Biochemist: The target is an antitoxin Xre/MbcA/ParS-like toxin-binding domain-containing protein from a Halomonas species: MSISARKAVINSGEWLSAAQITELADPSASDPSAQPNRWKKKGQIFAIKHNGVNYYPGFALDSTAGYRPLKAVKEIIDIFKSTKGSWEMAFWFQSSNSWLGGLKPQNLLANDAQSVIFAARKEVEEIVHG

The starting nanobody, numbered sequentially rather than by an antibody scheme, is: QVQLVESGGGLVQAGGSLRLSCAASGRTFRVYVMAWFRQAPGKEREFVAAVFLGSPIDYADSVKGRFTISRDNAKNTVFLQMNSLKPEDTAVYYCAAGRSPLGADNPDNADYWGQGTQVTVSS

Modelled complex:
Amino acid sequence: MSISARKAVINSGEWLSAAQITELADPSASDPSAQPNRWKKKGQIFAIKHNGVNYYPGFALDSTAGYRPLKAVKEIIDIFKSTKGSWEMAFWFQSSNSWLGGLKPQNLLANDAQSVIFAARKEVEEIVHG
Amino acid sequence: QVQLVESGGGLVQAGGSLRLSCAASGRTFRVYVMAWFRQAPGKEREFVAAVFLGSPIDYADSVKGRFTISRDNAKNTVFLQMNSLKPEDTAVYYCAAGRSPLGADNPDNADYWGQGTQVTVSS
Repeated sequence: MSISARKAVINSGEWLSAAQITELADPSASDPSAQPNRWKKKGQIFAIKHNGVNYYPGFALDSTAGYRPLKAVKEIIDIFKSTKGSWEMAFWFQSSNSWLGGLKPQNLLANDAQSVIFAARKEVEEIVHG
Repeated sequence: QVQLVESGGGLVQAGGSLRLSCAASGRTFRVYVMAWFRQAPGKEREFVAAVFLGSPIDYADSVKGRFTISRDNAKNTVFLQMNSLKPEDTAVYYCAAGRSPLGADNPDNADYWGQGTQVTVSS
């Protein structure tokens, strides 16, 4: 993925370290990276790796539910698993999407997860079938 | 809400040292990435250094080895120790707070700004 595309992802929103998420969710935790790493291992959230550090999308976390991943994220990761790496998925989330009327998937995820899931399925169909 | 107030600026001879402080007010100071930016007359605001929790994230190449960013989370304060100062370090220094460690060097990613403190390095 190009340098300019990665810069667009970096500047598109909040990309949080595991320590930041833990501070928001449970500041008393003894291992600040344990919970987000566990979510990532279970496919419940994704991370972009930058300079050896994993950063998690703030738009995918539910601040009303202890900063746990939004439920739709796992389904979207499963949809993209064979077609997009983490940086490509991040770029998709911040890009204006024609199936969403020009809106960005990251801005709809919390309040209209089904439309975002539909757009993700259409994205994969376009990649696979041309 | 976060309010940021810088202090410690002044006039110093080239080769000298200054320590800037940024007092932060508001809840959840620890979740913020804290950064210093600077702006010389007629130039764009440029990144200096950033810190998260207690560990520096990055330094601008022009200040590496001379400047040290640190923070005291108990006192809600960020510091910039500036050693071996040069006339080109002359600028207004701004404290900034944002929530994204990625892109901390981009001023557009900062949510809150201080008013700035003047640093003048004479030759």

Where does it sit?

Structural biologist: Its CDR3 lies across target I10, N11, E14, W15 and Q20, reaching I48, H50 and Y55 on the strands. CDR1 and CDR2 meet the target's helical A19, Q20, E23 and L24. All structures and outcomes here are computed predictions, not measurements.

Biochemist: What does R99->W in CDR3 do?

Structural biologist: The predicted effect is neutral, so the start remains the incumbent, our best design so far. Tryptophan gives up the salt bridge to target E14 but rests against L16 and L24, keeping the backbone hydrogen bond to Q20. Binder N106 also loses its bond to target N11. These changes may cancel.

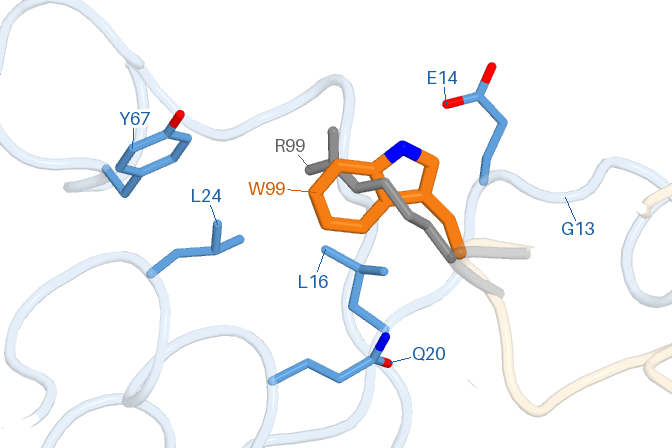
R99->W near target E14, L16 and L24, with the old side chain gray, the new orange and target residues blue. Only one of the repeated predictions is pictured each time, with dashes for its possible hydrogen bonds; the text counts only contacts that most of the models share.

Biochemist: And L53->V/P101->L/L102->I, across CDR2 and CDR3?

Structural biologist: That candidate is predicted to weaken binding. Binder P101 originally touches target Q20 and Y55, while binder L102 nestles among nonpolar and aromatic side chains. The variant cannot be placed reliably, so the cause stays open.

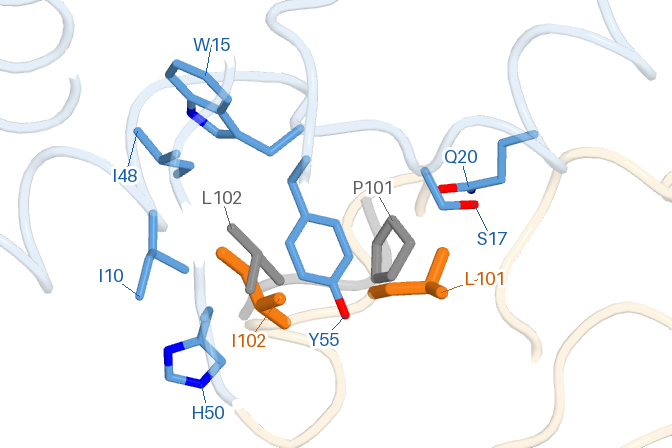
L102->I and P101->L beside target W15, Q20 and Y55.

Biochemist: What about F52->L in CDR2?

Structural biologist: It brings a large predicted gain and becomes the incumbent. Leucine keeps the contact with target Q20, while binder L53 takes over packing against target A19. Removing the bulky ring may let this loop settle better against the helix.

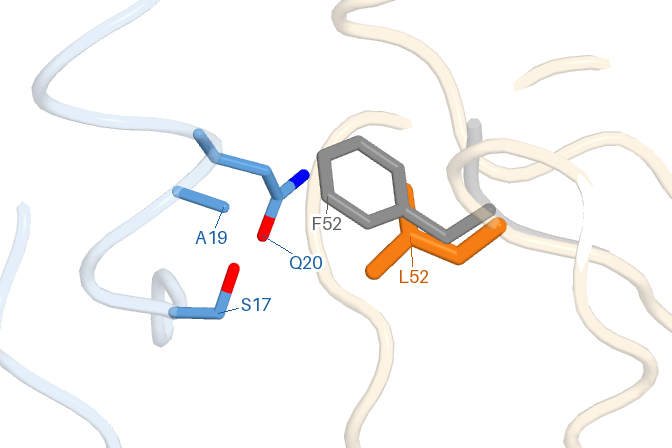
F52->L beside target S17, A19 and Q20.

Biochemist: How does R99->W fare on that background?

Structural biologist: Now it is predicted to stabilize the complex, and it is carried forward. It again trades the salt bridge with target E14 for a nonpolar seat on L16 and L24, which plausibly suits the indole ring. Binder N106 keeps its hydrogen bond this time, but the contacts don't clearly explain the different outcome.

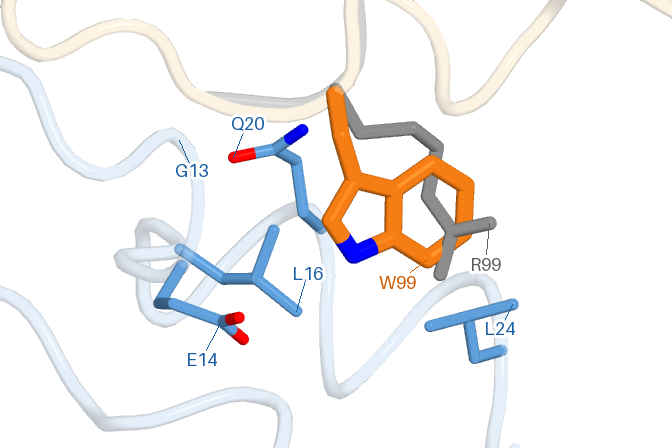
R99->W among target E14, L16, Q20 and L24.

Biochemist: What happens with N106->P in CDR3?

Structural biologist: The modelled interaction gets much weaker. Asparagine hydrogen-bonds to target N11, whereas the proline variant finds no dependable position. Proline restricts the backbone and may distort the loop.

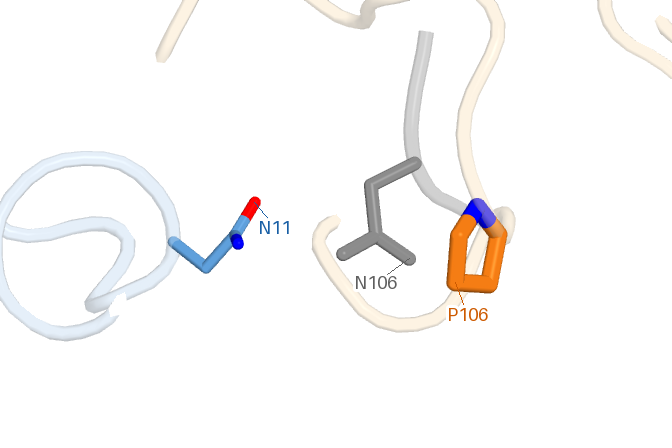
N106->P near target N11, overlaid on the earlier design's pose.

Biochemist: And P101->G/L102->R/N109->G, all in CDR3?

Structural biologist: A large predicted loss, with the binding geometry uncertain. The original residues cover target I10, N11, W15, Q20, H50 and Y55. Glycines could loosen the loop, and arginine would bring charge into a largely nonpolar pocket, but their effects can't be separated.

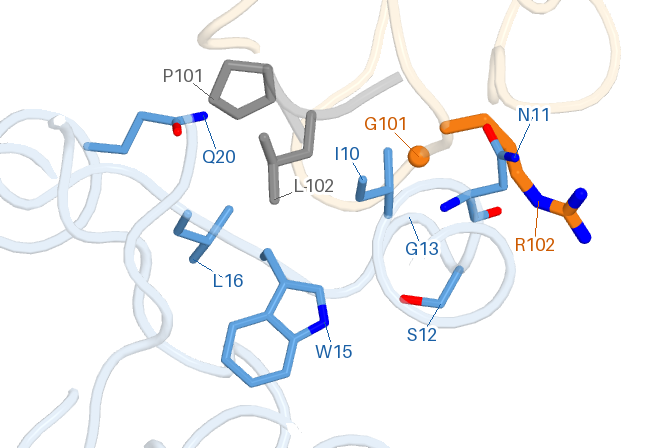
L102->R and P101->G near target I10, W15 and Q20, overlaid on the earlier design's pose.

Biochemist: How about G103->Y/N106->A/N109->Q in the same loop?

Structural biologist: This is predicted to destabilize the complex greatly, and no trustworthy arrangement emerges. Binder G103 only grazes target I10 and N11, where tyrosine might not fit. The other mutations alter N11's partners, so any could contribute.

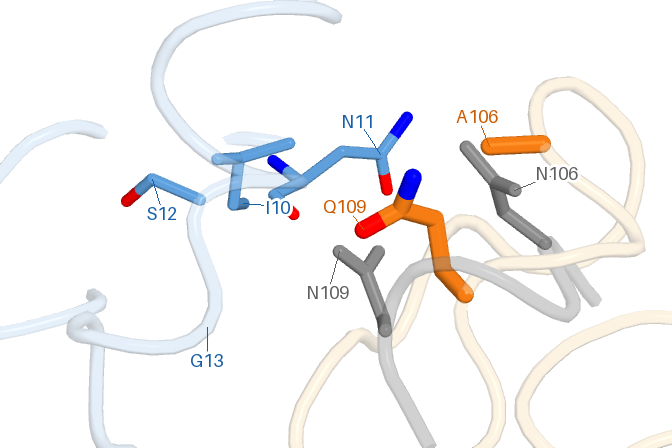
N109->Q and N106->A beside target I10, N11, S12 and G13.

Biochemist: What does N106->R do?

Structural biologist: Predicted binding is essentially unchanged, and the incumbent stays. Arginine leans on target N11 instead of hydrogen-bonding to it, while binder N109 gains a bond to N11's backbone. The original bond therefore looks replaceable, suggesting that proline's problem goes beyond losing it.

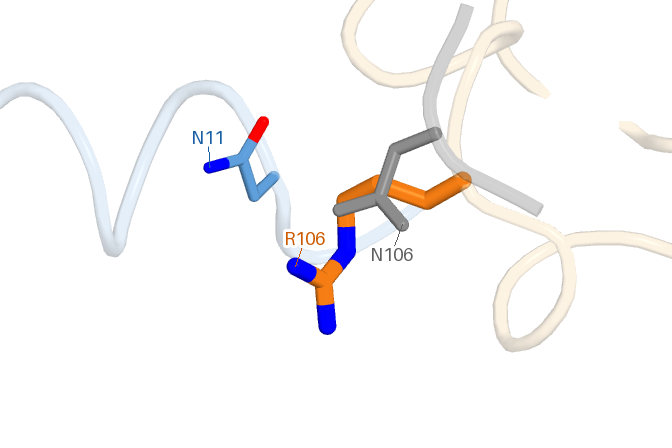
N106->R beside target N11.

Biochemist: And L102->S in CDR3?

Structural biologist: The predicted effect is strongly negative. Leucine sits among target I10, W15, H50 and Y55; with serine, the nanobody's placement becomes uncertain. A small polar side chain probably leaves that pocket unfilled.

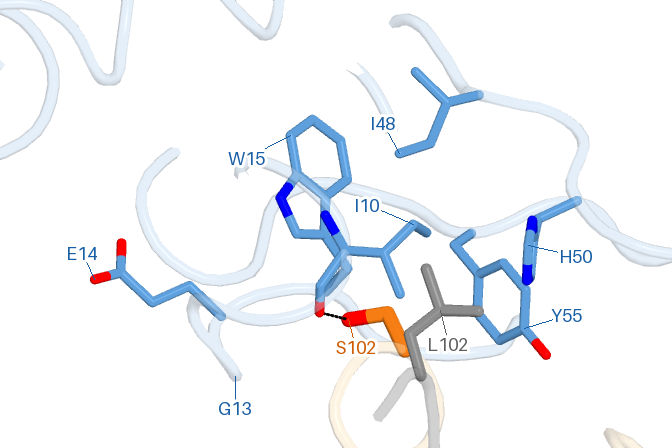
L102->S amid target I10, W15, H50 and Y55.

Biochemist: What about L102->F?

Structural biologist: It is predicted to weaken binding sharply. Phenylalanine keeps leucine's partners and adds target I48, but binder N106 and N109 lose their contacts with target N11. The larger ring may displace the rest of the loop.

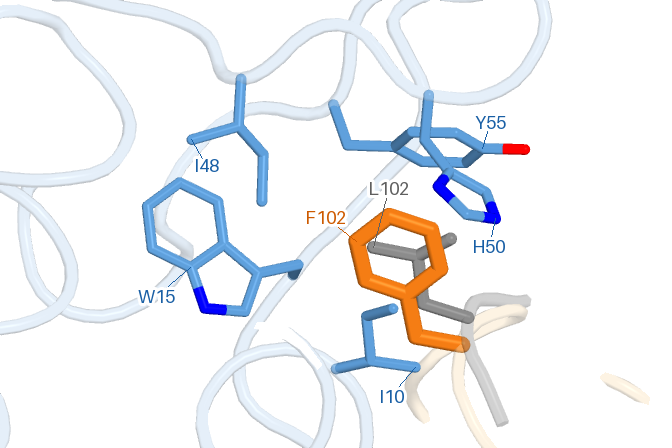
L102->F amid target I10, W15, I48, H50 and Y55.

Biochemist: How does L52->F/L102->I/D105->G fare?

Structural biologist: That candidate gives a large predicted loss and no reliable structure for the complex. It undoes the favorable CDR2 mutation and reshapes the pocket residue, both plausible costs. Binder D105 has no persistent target contact, and its share is unknown.

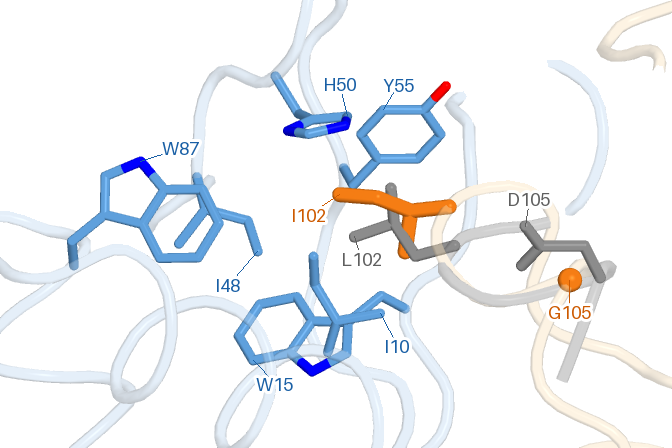
L102->I and D105->G with target I10, W15, Y55 and W87.

Biochemist: What comes of N109->K in CDR3?

Structural biologist: The modelled interaction gets weaker. Lysine exchanges packing on target N11 for hydrogen bonds to the backbone of I10 and G13. Meanwhile, binder S100 shifts its packing from target G13 and W15 to E14. The new bonds apparently don't repay what is lost.

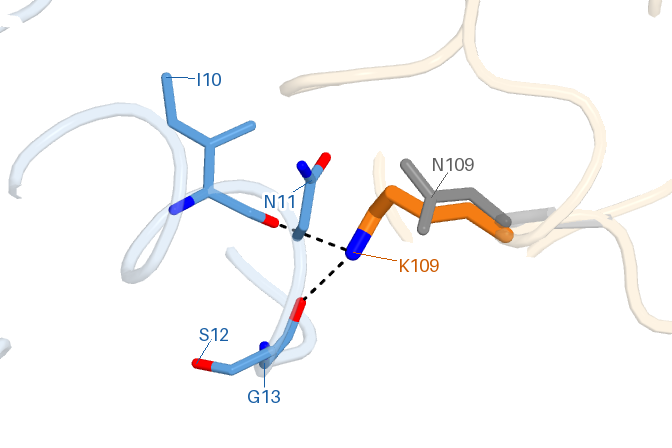
N109->K beside target I10, N11 and G13.

Biochemist: And L102->I by itself?

Structural biologist: It is predicted to destabilize the complex. Isoleucine touches the same target residues, I10, W15, H50 and Y55, so the contacts offer no explanation. Branching nearer the backbone may fit less comfortably.

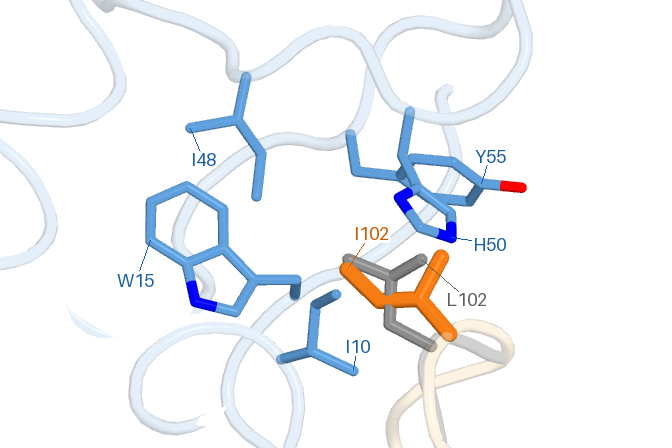
L102->I amid target I10, W15, H50 and Y55.

Biochemist: What does V31->Q in CDR1 do?

Structural biologist: The predicted loss is large. Glutamine retains the backbone hydrogen bond to target Q20 and contact with L24, but leaves E23. Binder S100 also stops packing against target W15. Compact, nonpolar valine seems better suited to this helix face than a longer polar chain.

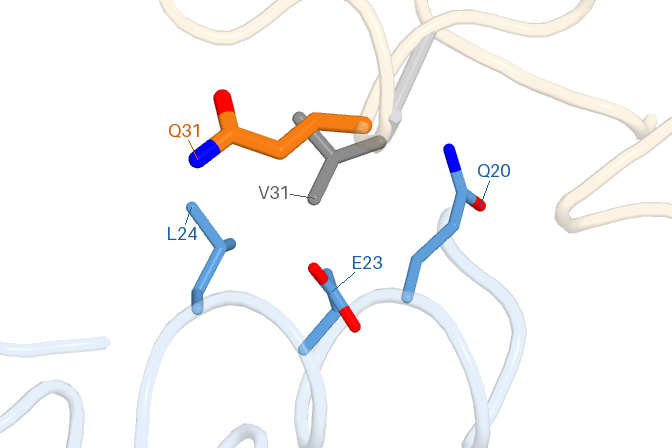
V31->Q against target Q20, E23 and L24.

Biochemist: How about N106->R/A110->V/D111->L in CDR3?

Structural biologist: Together they are predicted to strengthen binding, making a new incumbent. Binder R106 rests on target N11, binder N109 bonds to that residue's backbone, and binder V31 gains packing with target Q20. Since N106->R alone is neutral, the gain seems to need one or both of the other mutations. Neither steadily touches the target, so they may act through loop shape.

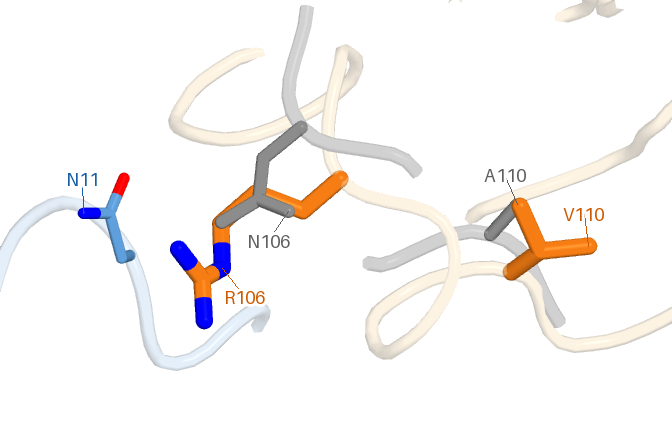
N106->R and A110->V with target N11.

Biochemist: And V33->H/S100->W/G103->Y, across CDR1 and CDR3?

Structural biologist: The modelled interaction gets far weaker, with no convincing placement. Binder S100 fits against target G13 and W15 and hydrogen-bonds to W15's backbone, while binder V33 and G103 only brush the surface. Enlarging them together may crowd the interface.

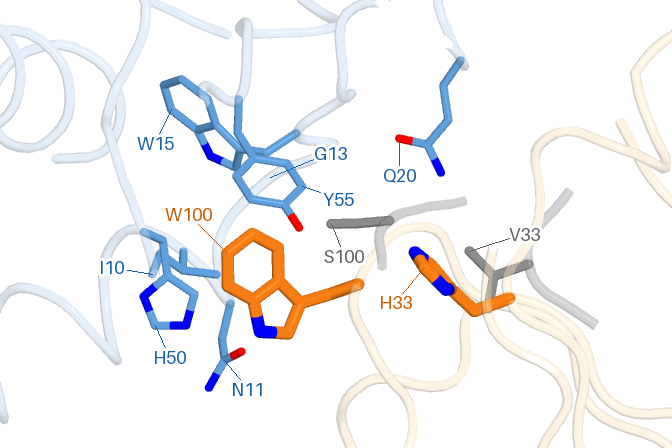
S100->W and V33->H near target G13, W15 and Q20.

Biochemist: Which design comes out best overall?

Structural biologist: The one carrying F52->L/R99->W/N106->R/A110->V/D111->L, with a confidently modelled interface and a large predicted gain over the start: QVQLVESGGGLVQAGGSLRLSCAASGRTFRVYVMAWFRQAPGKEREFVAAVLLGSPIDYADSVKGRFTISRDNAKNTVFLQMNSLKPEDTAVYYCAAGWSPLGADRPDNVLYWGQGTQVTVSS

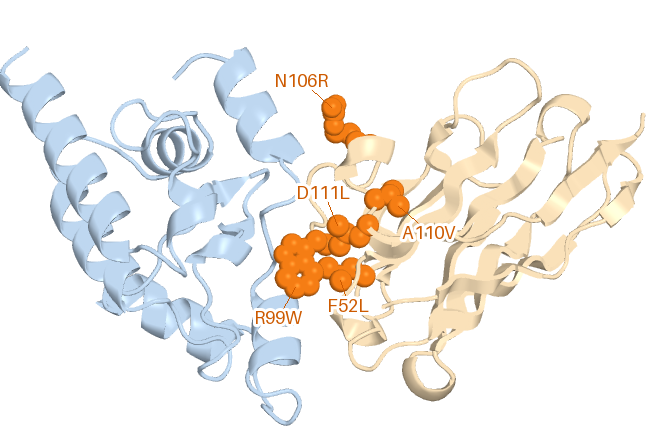
The final complex, with the target pale blue, the binder pale orange and side chains differing from the start as orange spheres.

Biochemist: So what does this target want from a binder?

Structural biologist: The predictions favor leucine at binder 102, in the pocket of target I10, W15, H50 and Y55, over serine, phenylalanine or even isoleucine. Beside it, binder P101 meets target Y55 and binder S100 bonds to target W15's backbone, though neither is varied alone.

Along the target helix, they favor compact valine at binder 31, leucine over phenylalanine at 52 and, with that leucine present, tryptophan at 99 against target L16 and L24. Binder R30 keeps a salt bridge to target E23, although its importance is untested. Near target N11, binder 106 accepts asparagine or arginine, and 109 prefers asparagine to lysine. Binder V110 and L111 have support only as a set with R106.

The predictions argue against proline at binder 106, glutamine at 31, and combinations that load bulky rings onto small residues such as 100 and 103.